Interviewer: The target is exodeoxyribonuclease VIII from Sphingobacterium, possibly just one domain of it: MERLFTDVMIDIETLDTTPTSVILSIGAVPFNIGDGQAGQEYSSKCNVSMQVRDGHTIGMETLKWWIEQDAGVLSNSLSGGEWVRRSVENLNDFISEKCVDEVRLWSNSPSFDLVILKNALNNPWPFPFWRERDVRTFVAIRSEIAKEFARKATHDPVDDCLRQIDMVCAVYWDLNGISI

The starting binder is a nanobody: EVQLVESGGGLVQAGDSLRLSCTASGRSPNTFIRAWFRQAPGKEREFVSVIITFDGKTDYADSVRGRFSISADSAKNTVYLQMNSLKPEDTAVYYCAVIGLNIPFLFRSESGAAHWGQGTQVTVSS

The two are predicted to dock like this:
């Protein structure tokens, strides 16, 4: 039987910065904050055209930003992909399968990532709000440690999840007073 | 999975210096406790040095303290072992390792290692 994880890190890439934003991709990595082990990731590419038809939004400043970073990556992201509701349903099923009932849902930050995911889902969000954890707030307790894991933004939400797990686990480990 | 690749081993004379490198790659988090172990022929693998990469704290085996220095370059996800004043007794295969977060009292024991490199040979002739 596979081990159940206590925590999940979630990251999304979007074309806007509002609750109705078009989602390009979703990444999630289950992990145990106590021992630092991480499990197999969830990754989904979301269909942009279907979301636009459904009234999801594209922000011009966000679009300009993507073009400036890598227009080829953006171009690839604009075709194909899964129906966003299915992607979010599959994410929630993944979390329920891989994680304990009391799972903590981490993102940087829930007021962005989770709000947008909740808006993309027609069904009620299955996780209590008190399970949500904010990477930005948590790592600020030891910002000097978190800075050691800083790196350039990527276009891969799974890579960003892994970086955020590093920051969270390092801060958590340091706060528990365990040292050489 | 994280993969650890050591480099920098070789044949040197007593009194010489060598610098070993260990680069971590792959998509695995929590590789910030890094260690070197070594194994001489016919002997058990023994602790050499450890570093916590985010705060720079280090520790050393008594047999190498003052001669060896561990350091890290977080941007390259690489740790180094600078070995000065080498002795024939330092001849061994040197392994880098990642130490598990939930086994804090095993920093000096190979039982605490979650991941190992393939090893690099260091030979010190008299």
């Amino acid at each position: 039987m596979e081990r159940l994880f206590t925590d999940v890190m979630i990251d999304i890439e979007t074309l806007d910065t509002t609750p109705t934003s078009v989602i390009l991709s979703i990444g999630a990595v289950p992990f145990n904050i106590g021992d630092g082990q991480a499990g197999q990731e969830y990754s989904s590419k979301c269909n942009v055209s279907m979301q636009v038809r459904d009234g999801h939004t594209i922000g011009m400043e966000t679009l300009k930003w993507w073009i400036e970073q890598d227009a080829g990556v953006l171009s690839n992201s604009l075709s194909g992909g899964e129906w966003v509701r299915r992607s979010v349903e599959n994410l929630n099923d993944f979390i329920s399968e891989k994680c304990v009932d009391e799972v903590r849902l981490w993102s940087n930050s829930p007021s962005f990532d989770l709000v947008i995911l909740k808006n993309a889902l027609n069904n009620p969000w299955p996780f209590p709000f008190w399970r949500e954890r904010d990477v930005r707030t948590f790592v600020a307790i030891r910002s000097e440690i978190a800075k050691e894991f800083a790196r350039k933004a990527t276009h891969d939400p799974v890579d960003d999840c892994l970086r955020q797990i590093d920051m969270v686990c390092a801060v958590y480990w340091d706060l528990n007073g365990i040292s050489i | 999975e994280v993969q650890l690749v050591e480099s920098g081993g070789g044949l040197v004379q007593a009194g010489d210096s060598l610098r070993l490198s260990c680069t971590a790659s792959g998509r695995s988090p929590n590789t910030f406790i890094r260690a070197w172990f070594r194994q001489a022929p016919g002997k058990e693998r023994e602790f050499v040095s450890v570093i916590i990469t985010f705060d720079g704290k280090t520790d050393y085996a008594d047999s190498v303290r003052g001669r060896f220095s561990i350091s890290a370059d977080s941007a390259k996800n690489t740790v180094y072992l600078q070995m000065n004043s080498l002795k024939p007794e330092d001849t061994a295969v040197y392994y880098c390792a990642v130490i598990g977060l939930n086994i804090p009292f095993l920093f000096r024991s190979e039982s605490g290692a979650a991941h190992w490199g393939q090893g690099t040979q260091v030979t010190v002739s008299s």

How does it sit?

Designer: Numbering sequentially, without an antibody scheme, the binder's CDR1 and CDR2 loops lie against target helices, with Arg27 forming salt bridges to the target's Asp156 and Asp159. CDR2 and CDR3 reach the target's Trp173 and its tail, Ile178 to Ile180. Every structure and outcome here is computed, not measured.

Interviewer: Each mutant builds on the incumbent, the best design so far. Take Pro29 to Ala, Asn102 to Gly and Phe107 to Leu. Pro29 rests on the target's Ala38, Leu162 and Ile165, Asn102 on Asp35, and Phe107 on Trp173 and the tail. Is predicted binding worse?

Designer: No, about the same, so the starting design stays. Ala29 and Gly102 only graze the target and Leu107 keeps just Ile180, suggesting some slack at these positions.

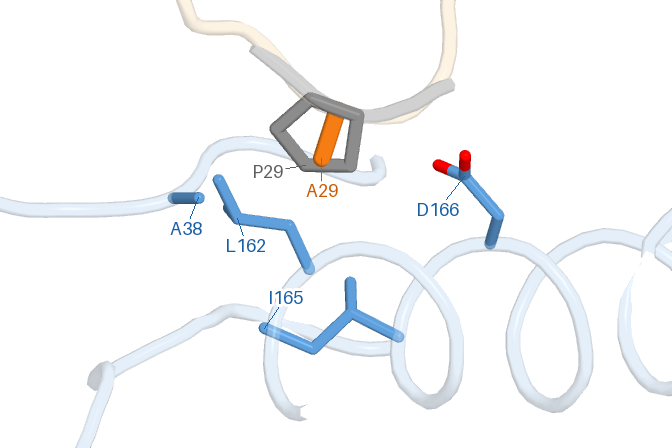
Pro29 to Ala by the target's Ala38, Leu162 and Ile165, with the old side chain gray, the new orange and target residues blue. Only one of the repeated predictions is pictured each time, with dashes for its possible hydrogen bonds; some don't hold up in repeat predictions, and the text doesn't count them.

Interviewer: How do Phe32 to Trp and Phe107 to Tyr look? Phe32 meets the target's Phe149 and Ala170; Phe107 covers Trp173 and the tail.

Designer: Promising: predicted binding improves, making this the incumbent. Trp32 also reaches Trp173, while Tyr107 keeps only Ile180. The larger ring may fill the helical surface better, though neither substitution is isolated.

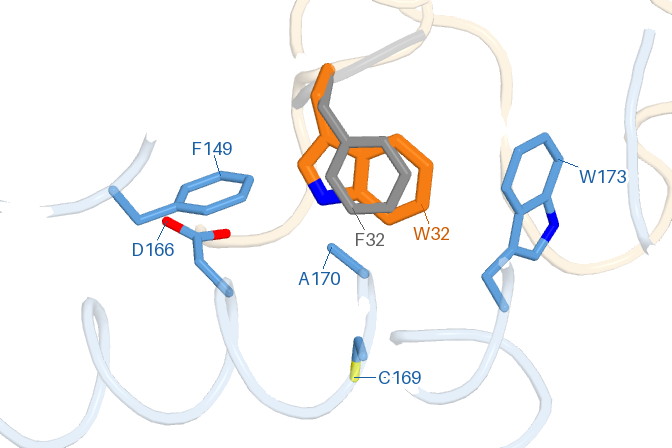
Phe32 to Trp among the target's Phe149, Ala170 and Trp173.

Interviewer: Asn30 hydrogen-bonds to the target's Gly36 backbone and, through its own backbone, to Asp166; Asn102 brushes Asp35. Do Asn30 to Tyr and Asn102 to Tyr help or harm?

Designer: They harm predicted binding badly, leaving no reliable pose. A bulky ring may not fit where Asn30 bonds, but either substitution could be responsible.

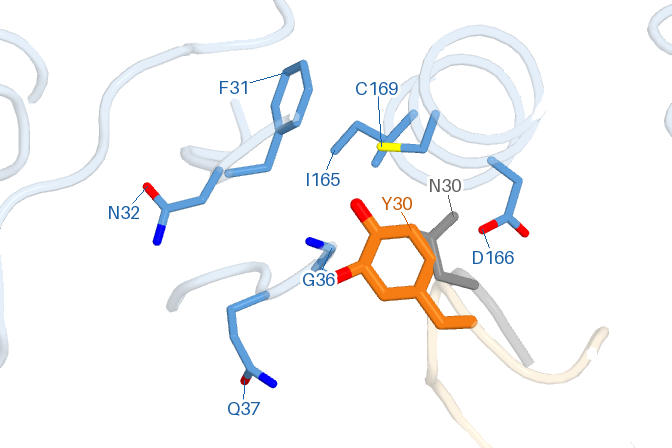
Asn30 to Tyr near the target's Gly36, Asp166 and Cys169.

Interviewer: Ile52 lies against the target's Trp173 and Ile180. Is Ile52 to Val predicted to make a better binder?

Designer: Yes, and it is carried forward. Val52 touches only Ile180 here, and the binder's Val50 loosens from that residue. The contacts don't explain the gain.

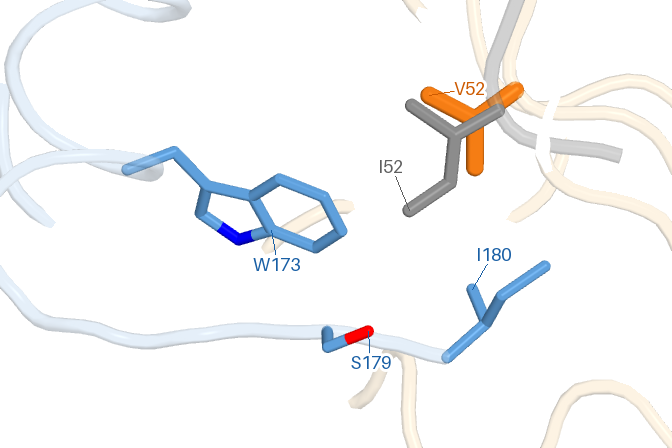
Ile52 to Val beside the target's Trp173 and Ile180.

Interviewer: Trp32 and Phe54 share the target's Phe149, Ala170 and Trp173, and Asn102 meets Asp35. Any penalty from Trp32 to Phe, Phe54 to Leu and Asn102 to His?

Designer: Yes, a large predicted penalty, with no trustworthy placement. Shrinking both aromatic residues may leave their shared hydrophobic patch underfilled.

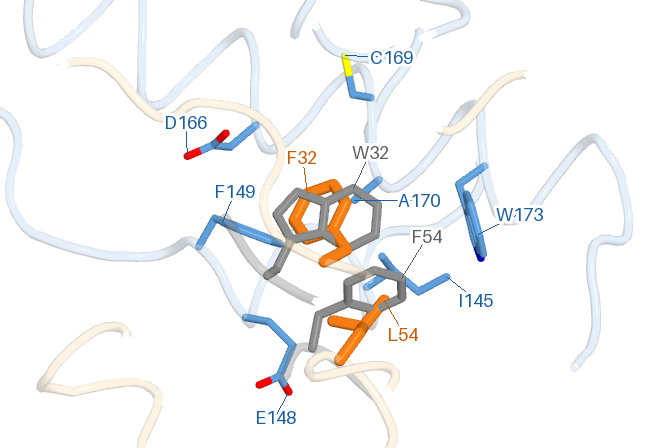
Trp32 to Phe and Phe54 to Leu by the target's Ile145, Phe149 and Trp173.

Interviewer: Val50 grazes the target's Ile180, while Leu106 and Ala114 have no lasting contact. Do Val50 to His, Leu106 to Gly and Ala114 to Lys strengthen the hold?

Designer: Yes, predicted binding strengthens, and all three stay. His50 settles against Ile180. The binder's Leu101 gains a backbone hydrogen bond to Trp173, and Tyr107 reaches Ile178. Gly106 and Lys114 make no lasting contact, though glycine might let CDR3 resettle.

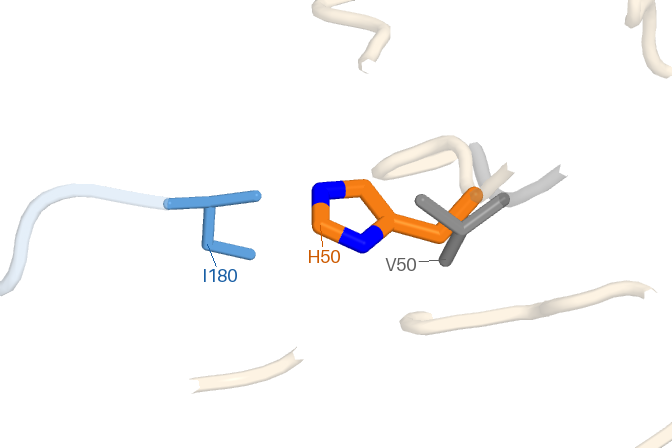
Val50 to His beside the target's Ile180.

Interviewer: Trp32 sits on the target's Phe149, Ala170 and Trp173, His50 on Ile180, and Ile103 is free. Is binding worse after Trp32 to Phe, His50 to Val and Ile103 to Lys?

Designer: Yes, it is predicted to be worse. Phe32 and Val50 keep the same partners, and Lys103 skims Ile178. The binder's Leu101 loses its backbone bond and Asn102 leaves Asp35, so CDR3 may sit less well.

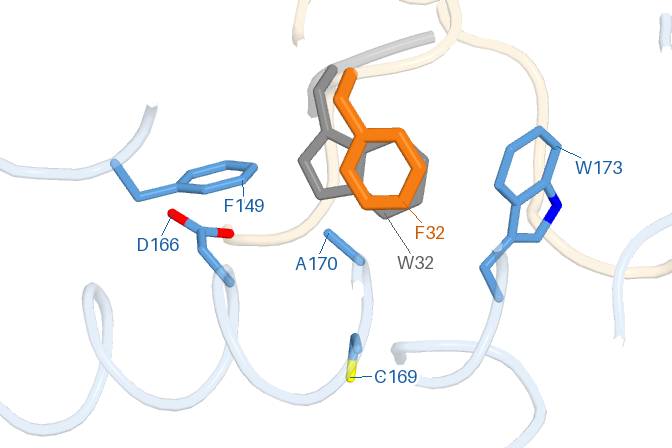
Trp32 to Phe among the target's Phe149, Ala170 and Trp173.

Interviewer: Ile33 touches the target's Trp173 and Ile180. How does Ile33 to Leu look?

Designer: Poor; predicted binding deteriorates. Leu33 keeps Ile180 but loses Trp173. The two are isomers, so isoleucine's branching near the backbone probably suits this spot.

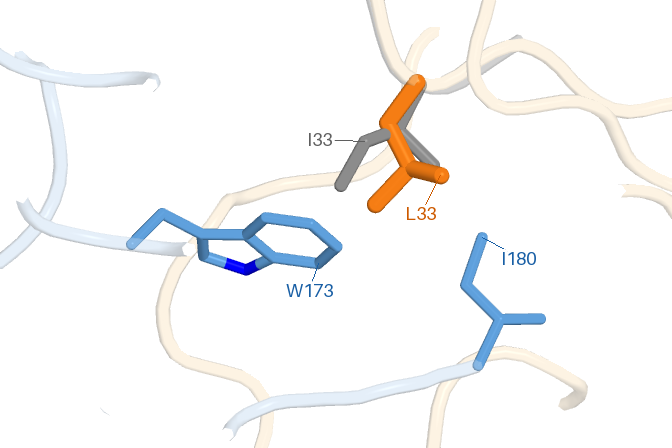
Ile33 to Leu by the target's Trp173 and Ile180.

Interviewer: Pro29 rests by the target's Leu162, Phe54 covers the Phe149 patch, and Tyr107 now hydrogen-bonds to Trp173 and touches the tail. Do Pro29 to Tyr, Phe54 to Arg and Tyr107 to Leu help or harm?

Designer: They do great harm to predicted binding, and no dependable pose emerges. Leu107 was tolerated earlier, so suspicion falls on bulk at 29 or a charge on the hydrophobic patch.

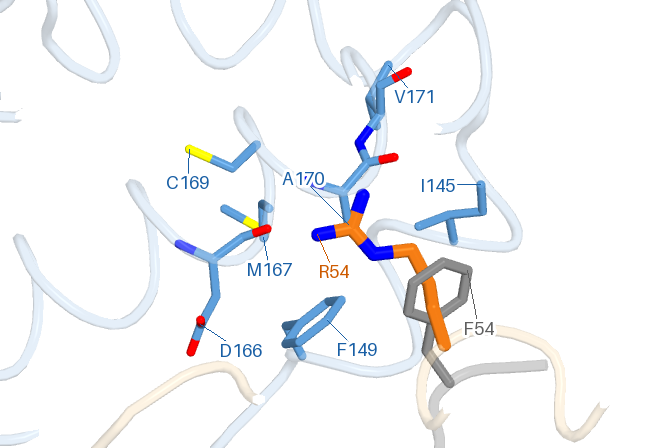
Phe54 to Arg, laid onto the earlier design's pose, near the target's Ile145, Phe149 and Ala170.

Interviewer: His50 leans on the target's Ile180, and Asp55 has no steady partner. Do His50 to Ile and Asp55 to Asn give a better binder?

Designer: Yes, by prediction, and it becomes the incumbent. Ile50 offers Ile180 a nonpolar partner, and the binder's Trp32 picks up Cys169. Asn55 stays free but removes a negative charge that initially lay near the target's Asp174. Either could help.

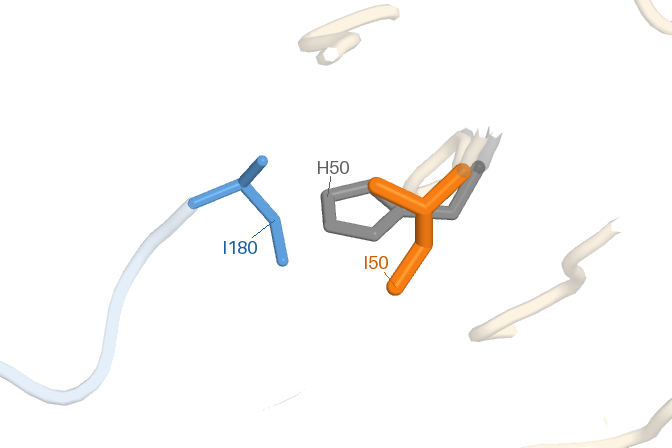
His50 to Ile beside the target's Ile180.

Interviewer: Phe54 covers its patch, Leu101 touches the target's Asp35, Gly36 and Trp173, and Tyr107 meets Ile180. Any penalty from Phe54 to Met, Leu101 to Tyr and Tyr107 to Met?

Designer: Yes, a heavy one in the prediction. Met54 keeps the same partners, and Tyr101 hydrogen-bonds to the backbone of the target's Ile33 and Gly36. But the backbone bond to Trp173 goes, and Met107 makes only glancing contact. Flexible methionines may replace flat rings poorly.

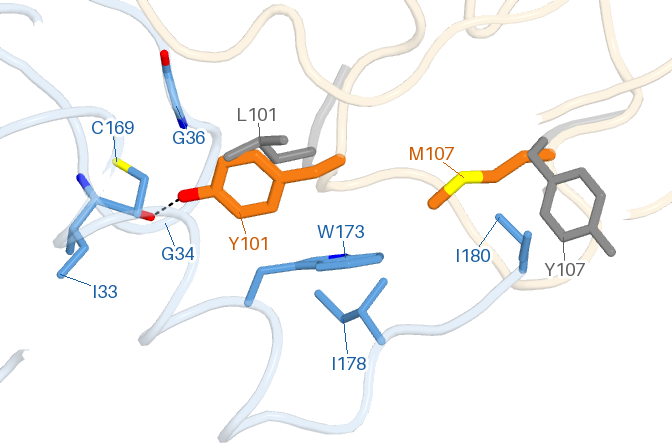
Leu101 to Tyr and Tyr107 to Met near the target's Gly36, Trp173 and Ile180.

Interviewer: Pro29 lies on the target's Ala38, Leu162 and Ile165, Asn30 bonds to Gly36 and Asp166, and Tyr107 meets Ile180. Do Pro29 to Asn, Asn30 to Lys and Tyr107 to Lys strengthen the hold?

Designer: No, predicted binding gets far weaker, and the placement is uncertain. Polar groups replace residues on nonpolar surfaces, and Asn30's amide is gone; any of this could matter.

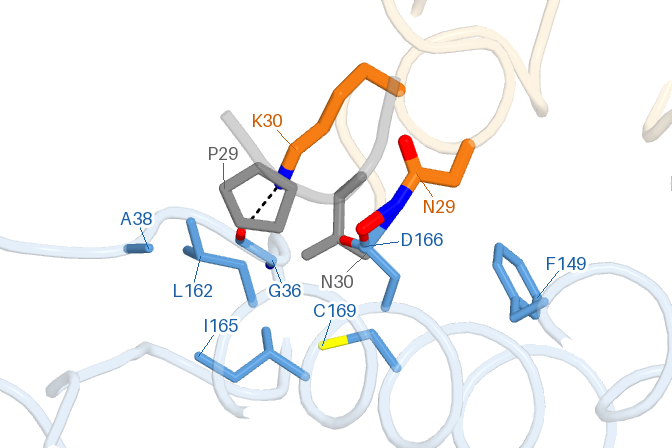
Asn30 to Lys and Pro29 to Asn near the target's Gly36, Leu162 and Asp166.

Interviewer: Phe54 spans the target's Ile145, Phe149 and Trp173; Leu101 fits between Gly36 and Trp173. Is binding worse after Phe54 to Leu and Leu101 to Trp?

Designer: Yes, far worse as modelled, with no credible pose. Leucine may underfill one site, or tryptophan crowd the other.

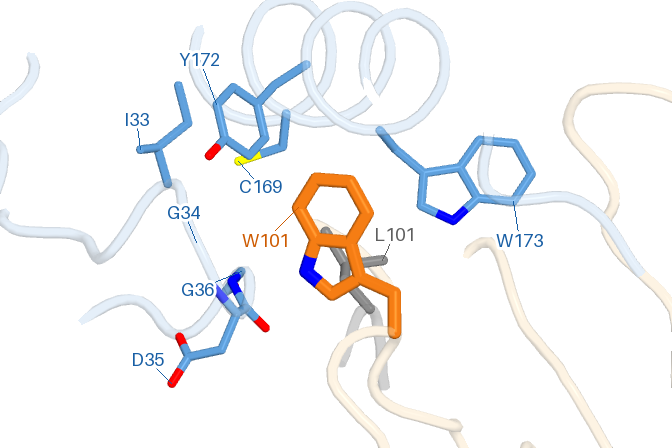
Leu101 to Trp by the target's Asp35, Gly36 and Trp173.

Interviewer: Thr58 brushes the target's Ile180, and Tyr107 rests on it. How do Thr58 to Lys and Tyr107 to Phe look?

Designer: Unremarkable, with predicted binding about unchanged, so the incumbent stays. Lys58 still only brushes Ile180, while Phe107 adds Trp173 and Ile178. The tyrosine hydroxyl seems dispensable.

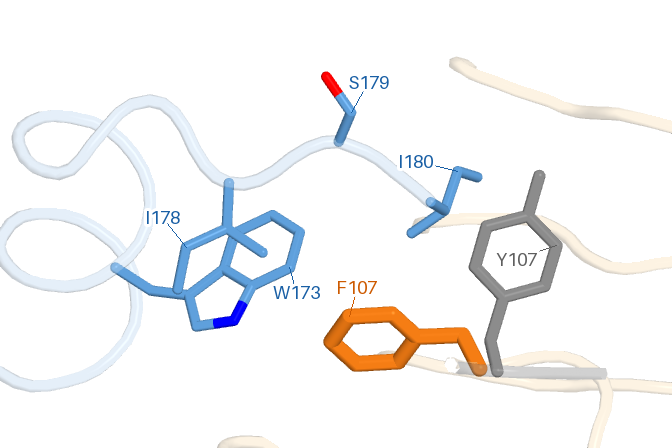
Tyr107 to Phe by the target's Trp173, Ile178 and Ile180.

Interviewer: Arg27 pairs with the target's Asp156 and Asp159, and Thr58 skims Ile180. Do Arg27 to Trp and Thr58 to Tyr help or harm?

Designer: They harm predicted binding greatly. Trp27 lies on Leu162 and Asp166 and bonds to Leu162's backbone, but the salt bridges vanish, as does the bond from the binder's Asn30 to Gly36. Tyr58 stays peripheral, so the lost charge pairing is the likelier cause.

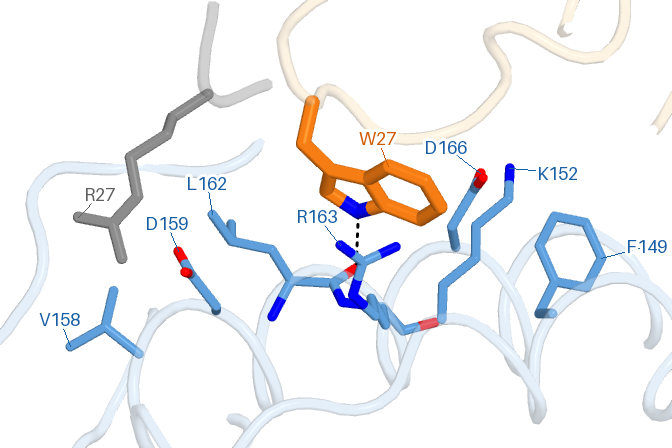
Arg27 to Trp near the target's Asp159, Leu162 and Asp166.

Interviewer: Asn30 bonds to the target's Gly36, Thr31 grazes Asp166, and Trp32 covers Phe149 and Trp173. Do Asn30 to Lys, Thr31 to Arg and Trp32 to Val make a better binder?

Designer: No, a far poorer one by prediction, without a convincing pose. CDR1 loses both an amide and a large ring, which plausibly unseats it.

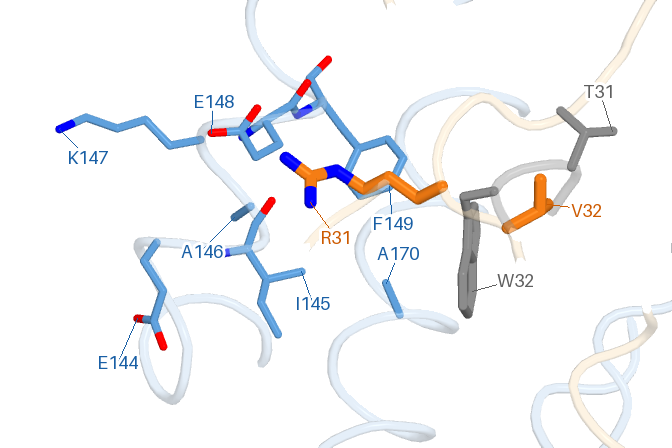
Trp32 to Val and Thr31 to Arg, laid onto the earlier design's pose, near the target's Ile145, Phe149 and Ala170.

Interviewer: Asn30 has those same bonds, and Lys114 just reaches the target's Gly36. Any penalty from Asn30 to Ile and Lys114 to Asn?

Designer: Yes, a large predicted one. The pose shifts: Ile30 makes no hydrogen bonds and only faint contacts, Asn114 sits free, and the binder's Arg27 loses Asp156. Asn30 probably helps hold CDR1 in position.

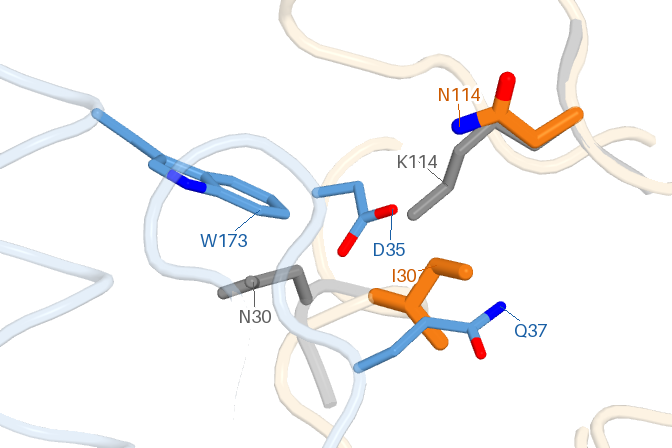
Asn30 to Ile and Lys114 to Asn, with the old binder laid onto the new pose, near the target's Asp35, Gln37 and Trp173.

Interviewer: Which design is best overall?

Designer: The one carrying Trp32, Ile50, Val52, Asn55, Gly106, Tyr107 and Lys114. It is predicted to bind far better than the start, with a confidently modelled interface: EVQLVESGGGLVQAGDSLRLSCTASGRSPNTWIRAWFRQAPGKEREFVSIIVTFNGKTDYADSVRGRFSISADSAKNTVYLQMNSLKPEDTAVYYCAVIGLNIPFGYRSESGAKHWGQGTQVTVSS

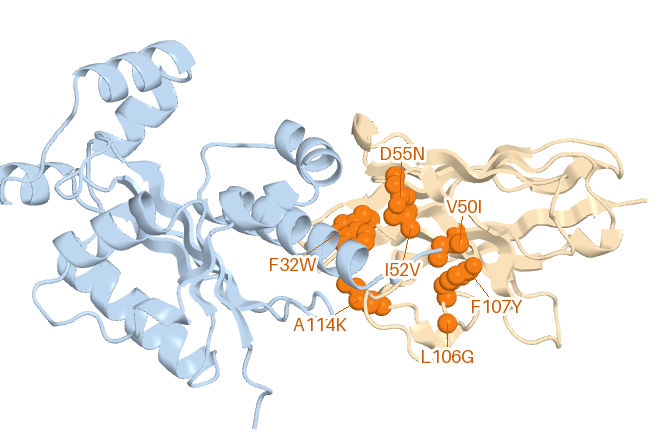
The final complex, target pale blue and binder pale orange, with side chains that differ from the start as orange spheres.

Interviewer: What does this target want from a binder?

Designer: The predictions favor aromatic rings at binder positions 32 and 54, Trp and Phe, over the target's Phe149, Ala170 and Trp173. They favor Arg27 facing Asp156 and Asp159, and Asn30's small amide bonding to Gly36. Around Trp173 and Ile180, they favor modest nonpolar side chains: Ile33, Ile50, Val52 and Leu101. Position 107 seems to accept either Tyr or Phe, and 29 something compact.

They argue against leucine at 33. Every mutant that replaces Arg27, Asn30 or Phe54, or enlarges Leu101, is predicted to bind far worse, so avoid those changes too, remembering that each came with other substitutions.